# Reading the interface between a minibinder and a Nocardia carrier domain

The binder covers a largely helical surface of a carrier domain-containing protein from Nocardia, where nonpolar side chains lie among polar and charged ones.

Target sequence: MTQSTEIDADIRDAMVDIVAGVLELDAAEISWNGDFREDYDADSLQGIQILAALERRFGIIISPERLPEMVTLASTYALVLEALAEAGGGNGAR

Starting binder, 87 residues: PWDFPGDMARILEKLMKKYEKSGGEDEEEIEEAIWTIEKIMMLLELLISKTPDPPARLELKKYAKLVKKLFKSLKKKYKKAKKKKKR

Predicted complex (target, then binder):
């Protein structure tokens, strides 16, 4: 029973593609816990670009005040999941 | 950590350079720029509301005006790019 803590591979892979594209790196160059700014020399425009691209890809809204939390793929994944839950958790009317 | 208030001038400079350098007709690049600028507009509104120092707040408001002008320009460019791709 049983898949209570898996990372969603489809979301992860899409995030990797977005981040790699914005940072102009190969997907293989980006580690899950690599720091966008310190390890990959991302600037603040690229951080905003990643946020916007995630919103487009997943159909979600992430407040820009959450940008300080977007430090790594791992922390960004948590934001995407939270935003997806808010959008999808409205599944509704229940 | 991200330094959005201190980086705003550089952000706008880079964005304007991308806008000029694109040659202006890749629909997807323009659309990405528009989405990015919408987030920058929201971020500037947030930073203005959280910045108590009057000179710094005034500078942020100047950036918000520039970003709004760029947004309008890019939307026009986006519409032109869509029409050219549908020839």
């Amino acid at each position: 029973m049983t898949q209570s803590t898996e990372i969603d591979a489809d979301i992860r892979d899409a995030m990797v593609d977005i981040v790699a594209g914005v940072l102009e790196l190969d997907a293989a160059e980006i580690s899950w816990n690599g720091d966008f700014r310190e390890d990959y020399d991302a600037d603040s425009l690229q951080g905003i670009q990643i946020l916007a691209a995630l919103e487009r890809r997943f159909g979600i809204i992430i407040s820009p005040e959450r940008l300080p939390e977007m430090v790594t793929l791992a922390s960004t994944y948590a934001l995407v999941l939270e935003a997806l839950a808010e959008a999808g958790g409205g599944n509704g009317a229940r | 950590p991200w330094d959005f208030p201190g980086d705003m001038a550089r952000i706008l400079e880079k964005l304007m350079k991308k806008y000029e350098k694109s040659g202006g007709e890749d629909e997807e690049e323009i659309e990405e720029a528009i989405w990015t600028i919408e987030k920058i507009m929201m971020l500037l509104e947030l930073l203005i509301s959280k910045t108590p120092d009057p000179p710094a707040r005034l500078e942020l408001k100047k950036y918000a005006k520039l970003v709004k002008k760029l947004f309008k320009s890019l939307k026009k460019k986006y519409k032109k790019a869509k029409k050219k791709k549908k020839r």

The target's Leu45, Ile48, Pro64 and Leu67 supply nonpolar surface, while its Arg37, Asp43, Ser44, Glu55 and Arg56 offer charges and hydrogen bonds. All structures and binding effects here are predictions, not measurements, and may be mistaken.

Each candidate makes replacements in the parent, the best binder so far. Target residues are labelled as such, and all others belong to the binder.

## 1. Tryptophan 35 to tyrosine, methionine 42 to arginine

With both replacements in helix 2, the modelled interaction gets stronger, and this candidate becomes the parent. Trp35 lies against target Glu55 and Arg56, and the smaller tyrosine keeps the Arg56 contact. Arg42 rests on target Pro64, as methionine does. More polar side chains may suit this charged neighbourhood, but neither replacement can be credited separately.

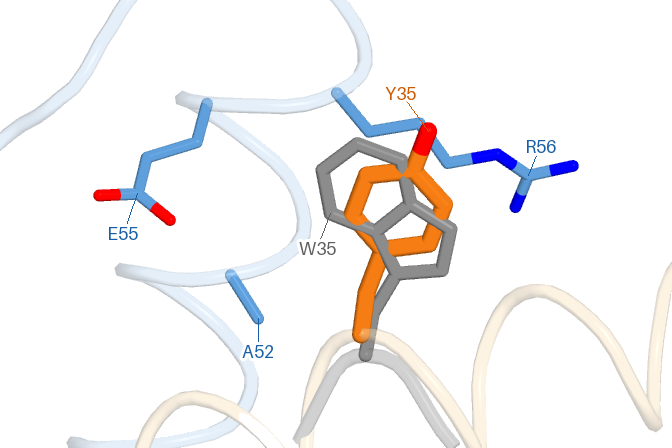
Tryptophan 35 to tyrosine, with the old side chain gray, the new one orange, and target Ala52, Glu55 and Arg56 blue. Dashes in these pictures mark polar contacts in a single prediction; the text counts only contacts that most of the models share.

## 2. Aspartate 3 to leucine, glutamate 32 to tyrosine

This candidate ranks far worse. Position 3, in the opening loop, only grazes target Ser44 either way. Tyr32 lies against target Ala53 and Arg56 but cannot make glutamate's salt bridge to that arginine. Phe4 also loses contact with target Ile48 and Leu67, so the cost could come from lost charge pairing, lost packing or both.

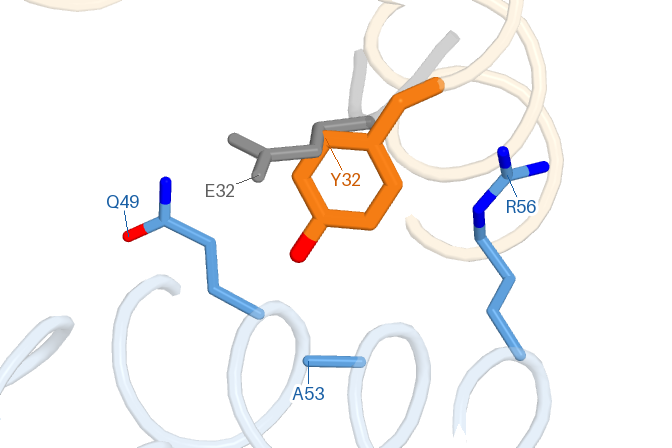
Glutamate 32 to tyrosine, beside target Gln49, Ala53 and Arg56.

## 3. Leucine 46 to tyrosine

The ranking hardly moves, and the parent stays. Both side chains reach from helix 2 to target Glu65. The ring and hydroxyl find no new partner, which may be why they add nothing.

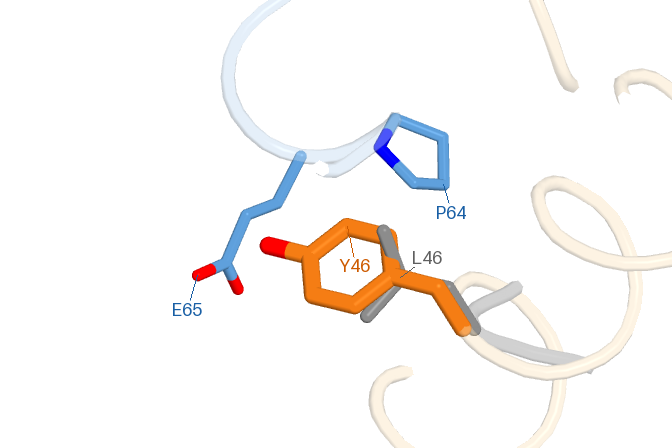
Leucine 46 to tyrosine, near target Pro64 and Glu65.

## 4. Isoleucine 11 to threonine, arginine 42 to lysine

The modelled interaction gets much weaker. Ile11, in helix 1, covers target Ser44 and Leu45, whereas the smaller, polar threonine just brushes Ser44. Lys42 scarcely reaches target Pro64. Elsewhere, Glu31 loses its salt bridge to target Arg56, and Lys39 lets go of target Leu51 and Ile62. The loosening is widespread and cannot be assigned to either replacement.

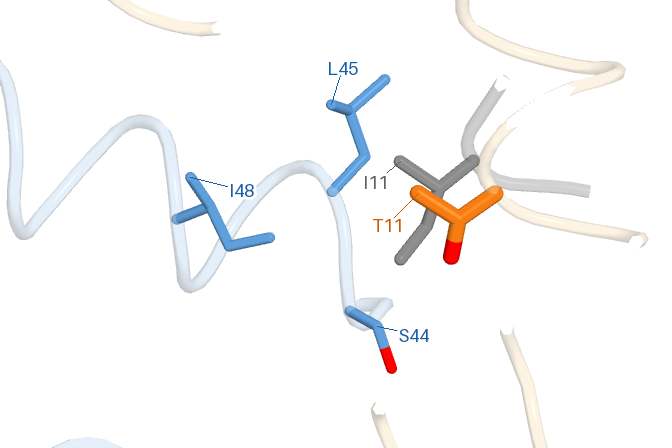
Isoleucine 11 to threonine, with target Ser44, Leu45 and Ile48.

## 5. Tyrosine 78 to phenylalanine

Removing this hydroxyl from helix 3 gives a candidate that ranks worse. Neither residue keeps a steady contact with the target, and the only difference at the interface is that Trp2 now touches target Leu67. The contacts do not explain the result.

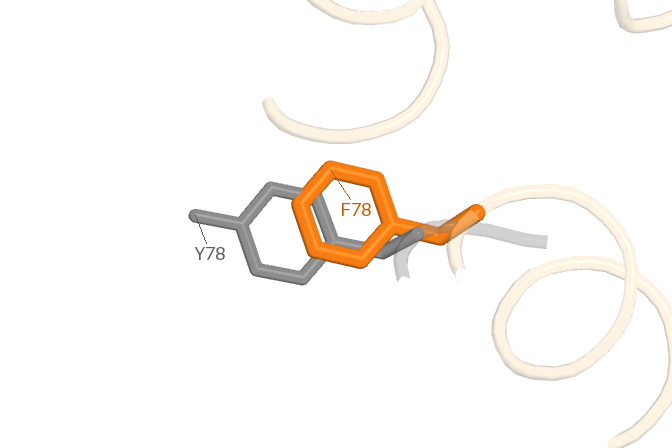
Tyrosine 78 to phenylalanine, with no target residue near enough to draw.

## 6. Leucine 43 to phenylalanine

Here the modelled interaction becomes far weaker. Like leucine, phenylalanine meets target Pro64 and Leu67. Tyr35 gains contacts with target Ala52 and Glu55, but Lys39 loses its hydrogen bond to the backbone of target Ile62. The ring may be too bulky for this spot, shifting how helix 2 sits.

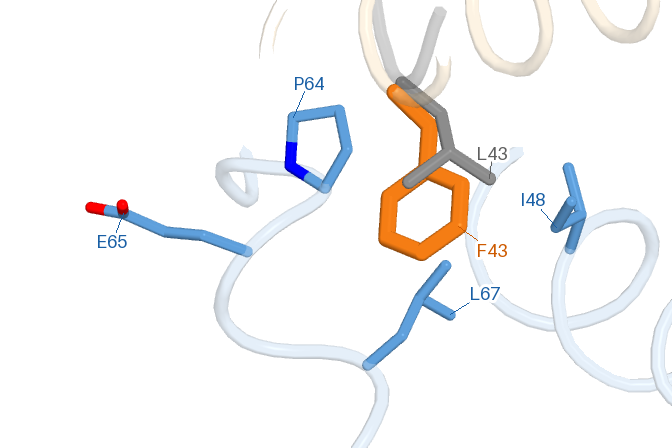
Leucine 43 to phenylalanine, among target Ile48, Pro64, Glu65 and Leu67.

## 7. Glutamate 28 to serine, arginine 42 to glutamate

The pair ranks about level with the parent and is not kept. Ser28 gives up a marginal contact with target Arg56, while Glu42 still rests on target Pro64. Unless the replacements offset each other, a positive charge at position 42 seems unnecessary.

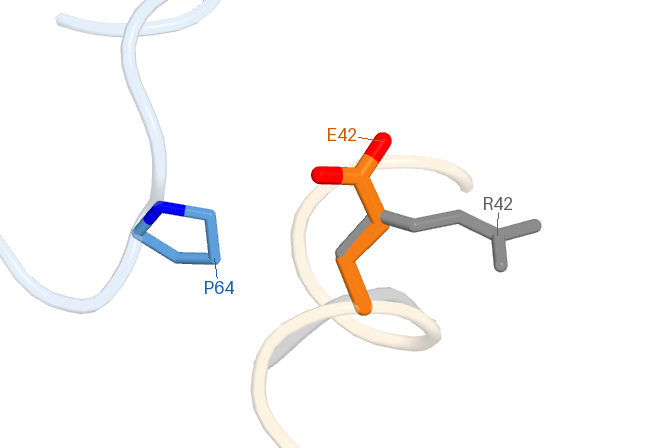
Arginine 42 to glutamate, against target Pro64.

## 8. Tryptophan 2 to aspartate, glutamate 31 to tyrosine

These replacements rank far worse. Trp2 nestles among target Phe36, Arg37, Ala42, Asp43, Ser44 and Gly47, and hydrogen-bonds to the backbone of target Leu67 and Met70. Aspartate trades all this for a salt bridge to target Arg37, and Pro1, Phe4 and Asp7 also lose contacts. Tyr31 touches target Arg56 without glutamate's salt bridge. Losing the tryptophan ring is the likelier cause, though it is not tested alone.

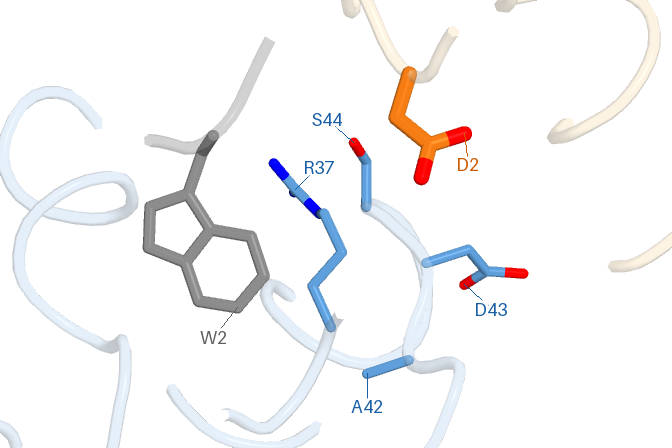
Tryptophan 2 to aspartate, with the old binder overlaid on the new pose beside target Arg37, Ala42, Asp43 and Ser44.

## 9. Aspartate 7 to asparagine

The modelled interaction weakens sharply. From helix 1, Asp7 sits against target Ser44 and hydrogen-bonds to it, while asparagine hardly touches it. The side chains are similar in size, which suggests that the serine favors a charged carboxylate as its hydrogen-bond acceptor.

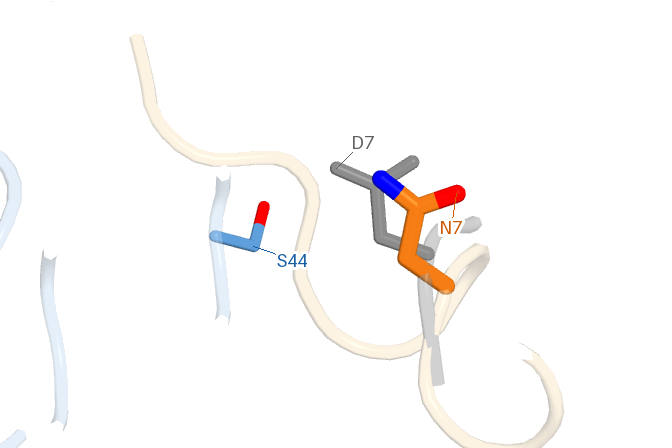
Aspartate 7 to asparagine, next to target Ser44.

## 10. Aspartate 7 to glutamate, isoleucine 40 to valine

This combination ranks worse. Glu7 keeps aspartate's contacts with target Ser44 and adds a hydrogen bond to its backbone, and Val40 still meets target Ile48. The contacts offer no clear explanation, although glutamate's extra flexibility or valine's smaller surface could contribute.

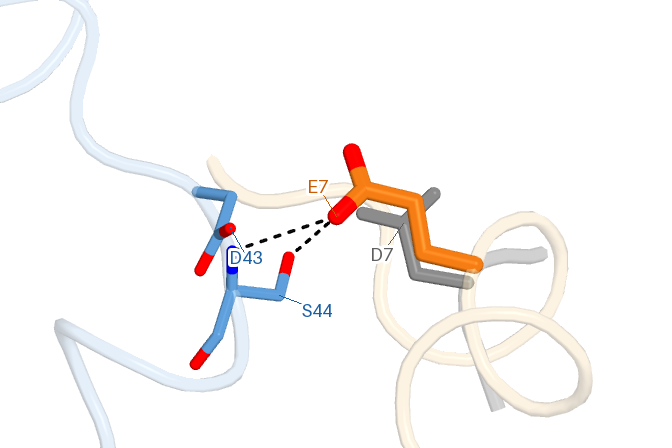
Aspartate 7 to glutamate, with target Asp43 and Ser44.

## 11. Aspartate 3 to glutamate, lysine 14 to glutamate

The candidate ranks far worse, and its placement on the target is too uncertain to read contacts from. In the parent, Asp3 only skims target Ser44, while Lys14 forms a salt bridge with target Asp43 and leans on target Leu45. Repulsion between Glu14 and target Asp43 is a plausible but unproven cause.

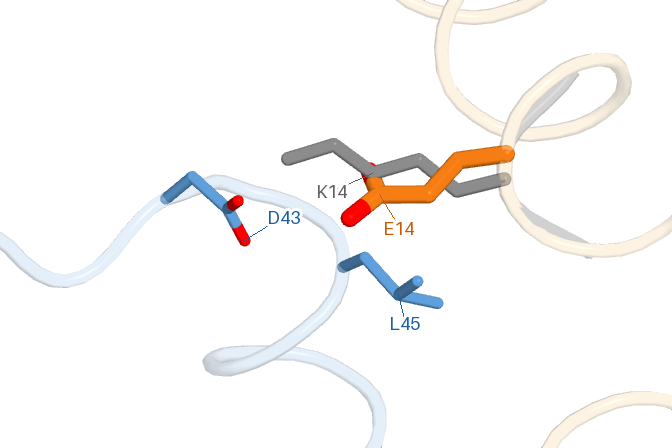
Lysine 14 to glutamate, with target Asp43 and Leu45.

## 12. Phenylalanine 4 to tryptophan, leucine 46 to tryptophan

Enlarging both side chains makes the modelled interaction much weaker. Phe4, in helix 1, fits against target Ser44, Ile48 and Leu67, but Trp4 retains only a glancing contact with Ser44. Trp46 keeps target Glu65 and also reaches target Pro68. Since position 46 tolerates tyrosine, a poor fit at position 4 is the stronger suspect.

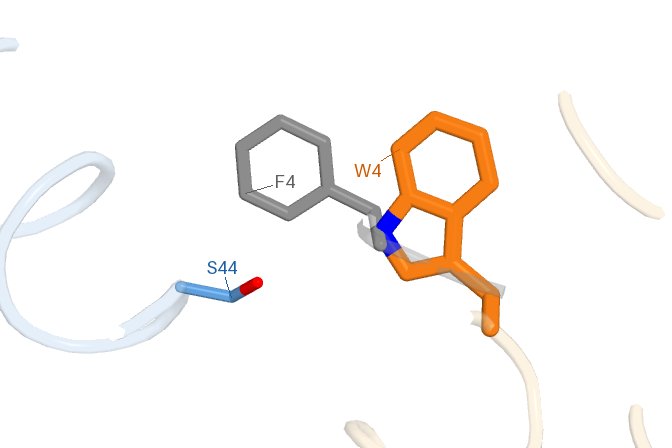
Phenylalanine 4 to tryptophan near target Ser44, with the old binder overlaid on the new pose.

## 13. Leucine 15 to phenylalanine

This candidate ranks better and becomes the parent. Phe15 lies on target Leu45, as leucine does, and Ile11, a helical turn away, gains contact with target Ile48. The larger ring may help helix 1 settle against this nonpolar stretch.

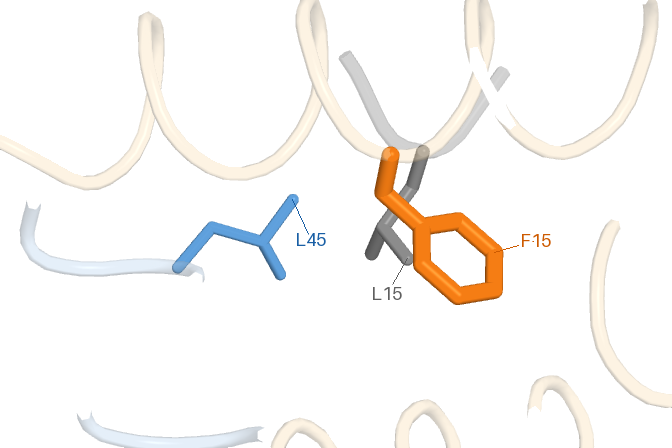
Leucine 15 to phenylalanine, against target Leu45.

## 14. Aspartate 3 to asparagine, lysine 39 to alanine

The modelled interaction gets stronger, and both replacements carry forward. Position 3 still only grazes target Ser44. Lys39 contacts target Ile48, Leu51 and Pro64, pairs with target Glu55 and hydrogen-bonds to the backbone of target Ile62. Alanine merely brushes target Ile48, Leu51 and Ala52, and Arg42 takes over the salt bridge.

A residue with many contacts can evidently be dispensable. Removing lysine may relieve crowding or the cost of partly burying a charge, though Asn3 could also contribute.

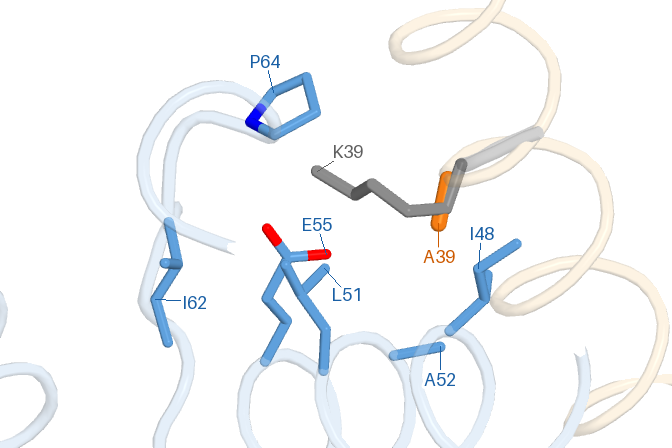
Lysine 39 to alanine, among target Ile48, Leu51, Ala52, Glu55, Ile62 and Pro64.

## 15. Isoleucine 11 to threonine, glutamate 28 to aspartate

The ranking is essentially unchanged, so the parent stays. Thr11 keeps target Leu45 but loses target Ser44 and Ile48. Asp28 forms a salt bridge with target Arg56, which Glu28 hardly touches. Gain and loss may cancel. Threonine also appears in candidate 4, but both the parent and the accompanying replacement differ, leaving its own effect unresolved.

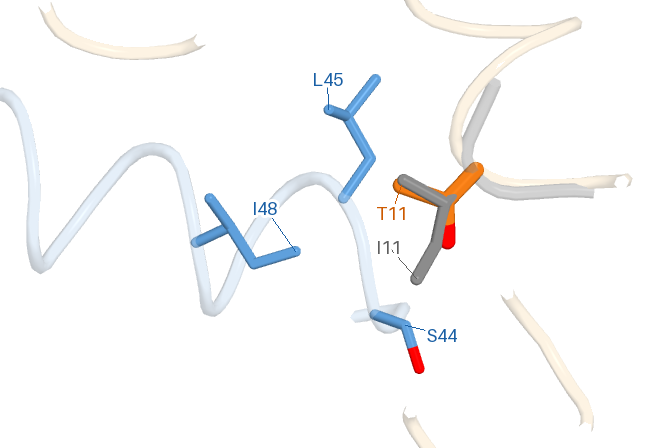
Isoleucine 11 to threonine, beside target Ser44, Leu45 and Ile48.

## 16. Glutamate 32 to glutamine

The modelled interaction holds about steady, and the parent keeps glutamate. Glutamine exchanges the salt bridge and packing at target Arg56 for a hydrogen bond, and also touches target Ala53. A neutral polar partner for the arginine appears sufficient here.

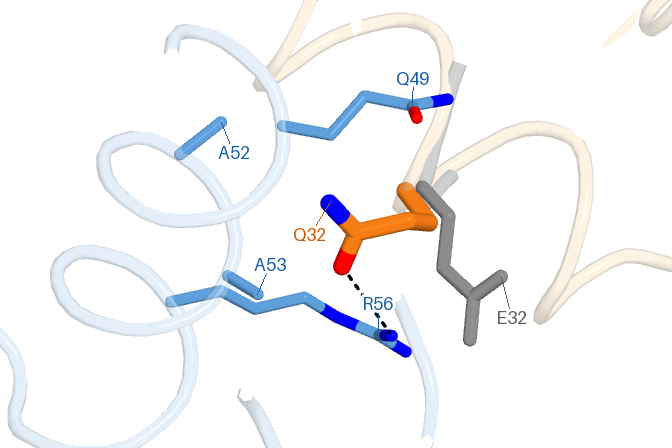
Glutamate 32 to glutamine, with target Gln49, Ala52, Ala53 and Arg56.

## 17. Arginine 42 to alanine

This candidate ranks about the same and is not adopted. Alanine still meets target Pro64 but loses the salt bridge to target Glu55 and the hydrogen bond to the backbone of target Ile62. Those bonds may barely repay the cost of fixing a flexible arginine in place and stripping away its water.

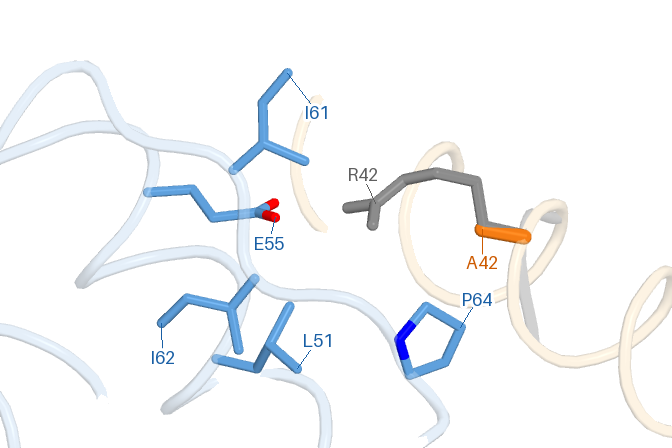
Arginine 42 to alanine, near target Leu51, Glu55, Ile61, Ile62 and Pro64.

## 18. Tyrosine 35 to phenylalanine

Little changes in the modelled interaction, and tyrosine stays. Phenylalanine keeps the contact with target Arg56 and loses the one with target Glu55, suggesting that the hydroxyl contributes little.

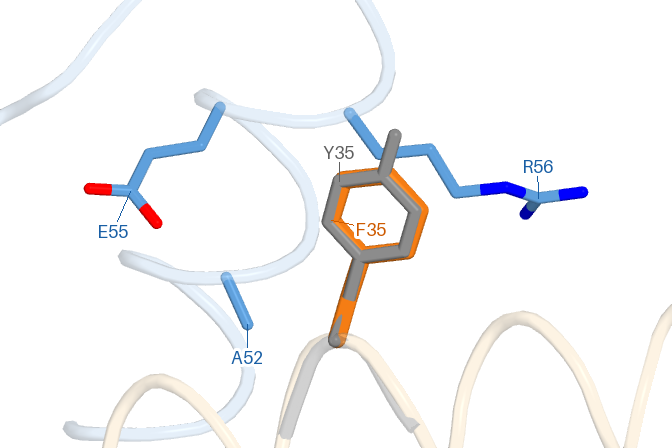
Tyrosine 35 to phenylalanine, beside target Ala52, Glu55 and Arg56.

## What this target wants from a binder

The best design overall: PWNFPGDMARILEKFMKKYEKSGGEDEEEIEEAIYTIEAIMRLLELLISKTPDPPARLELKKYAKLVKKLFKSLKKKYKKAKKKKKR

It carries tryptophan 35 to tyrosine, methionine 42 to arginine, leucine 15 to phenylalanine, aspartate 3 to asparagine and lysine 39 to alanine. It ranks far better than the start, and its interface is predicted with confidence.

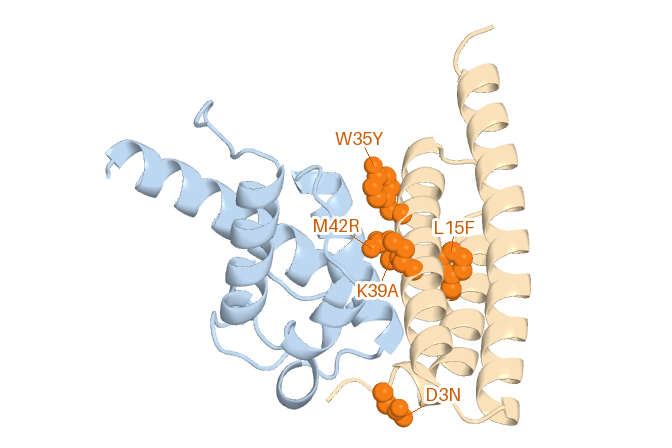
The final complex, with the target pale blue, the binder pale orange and side chains that differ from the start as orange spheres.

The clearest preferences come from single replacements. The predictions favor aspartate over asparagine at position 7, facing target Ser44, and phenylalanine over leucine at 15, on target Leu45. At 43, against target Pro64 and Leu67, they favor leucine over phenylalanine, so the value of bulk depends on its location. They also favor keeping Tyr78, for unclear reasons.

Paired replacements give less certain guidance. They point to tryptophan at 2, phenylalanine at 4 against target Ile48 and Leu67, a positive Lys14 opposite target Asp43, and a small Ala39 together with Asn3. Around target Arg56, the favored designs offer an acid at 31, an acid or amide at 32 and an aromatic ring at 35. Positions 42 and 46 appear more forgiving, with the tolerated residues still touching target Pro64 and Glu65, respectively.

The predictions argue against enlarging positions 4 or 43, neutralizing Asp7, removing the Trp2 ring or placing an acid opposite target Asp43.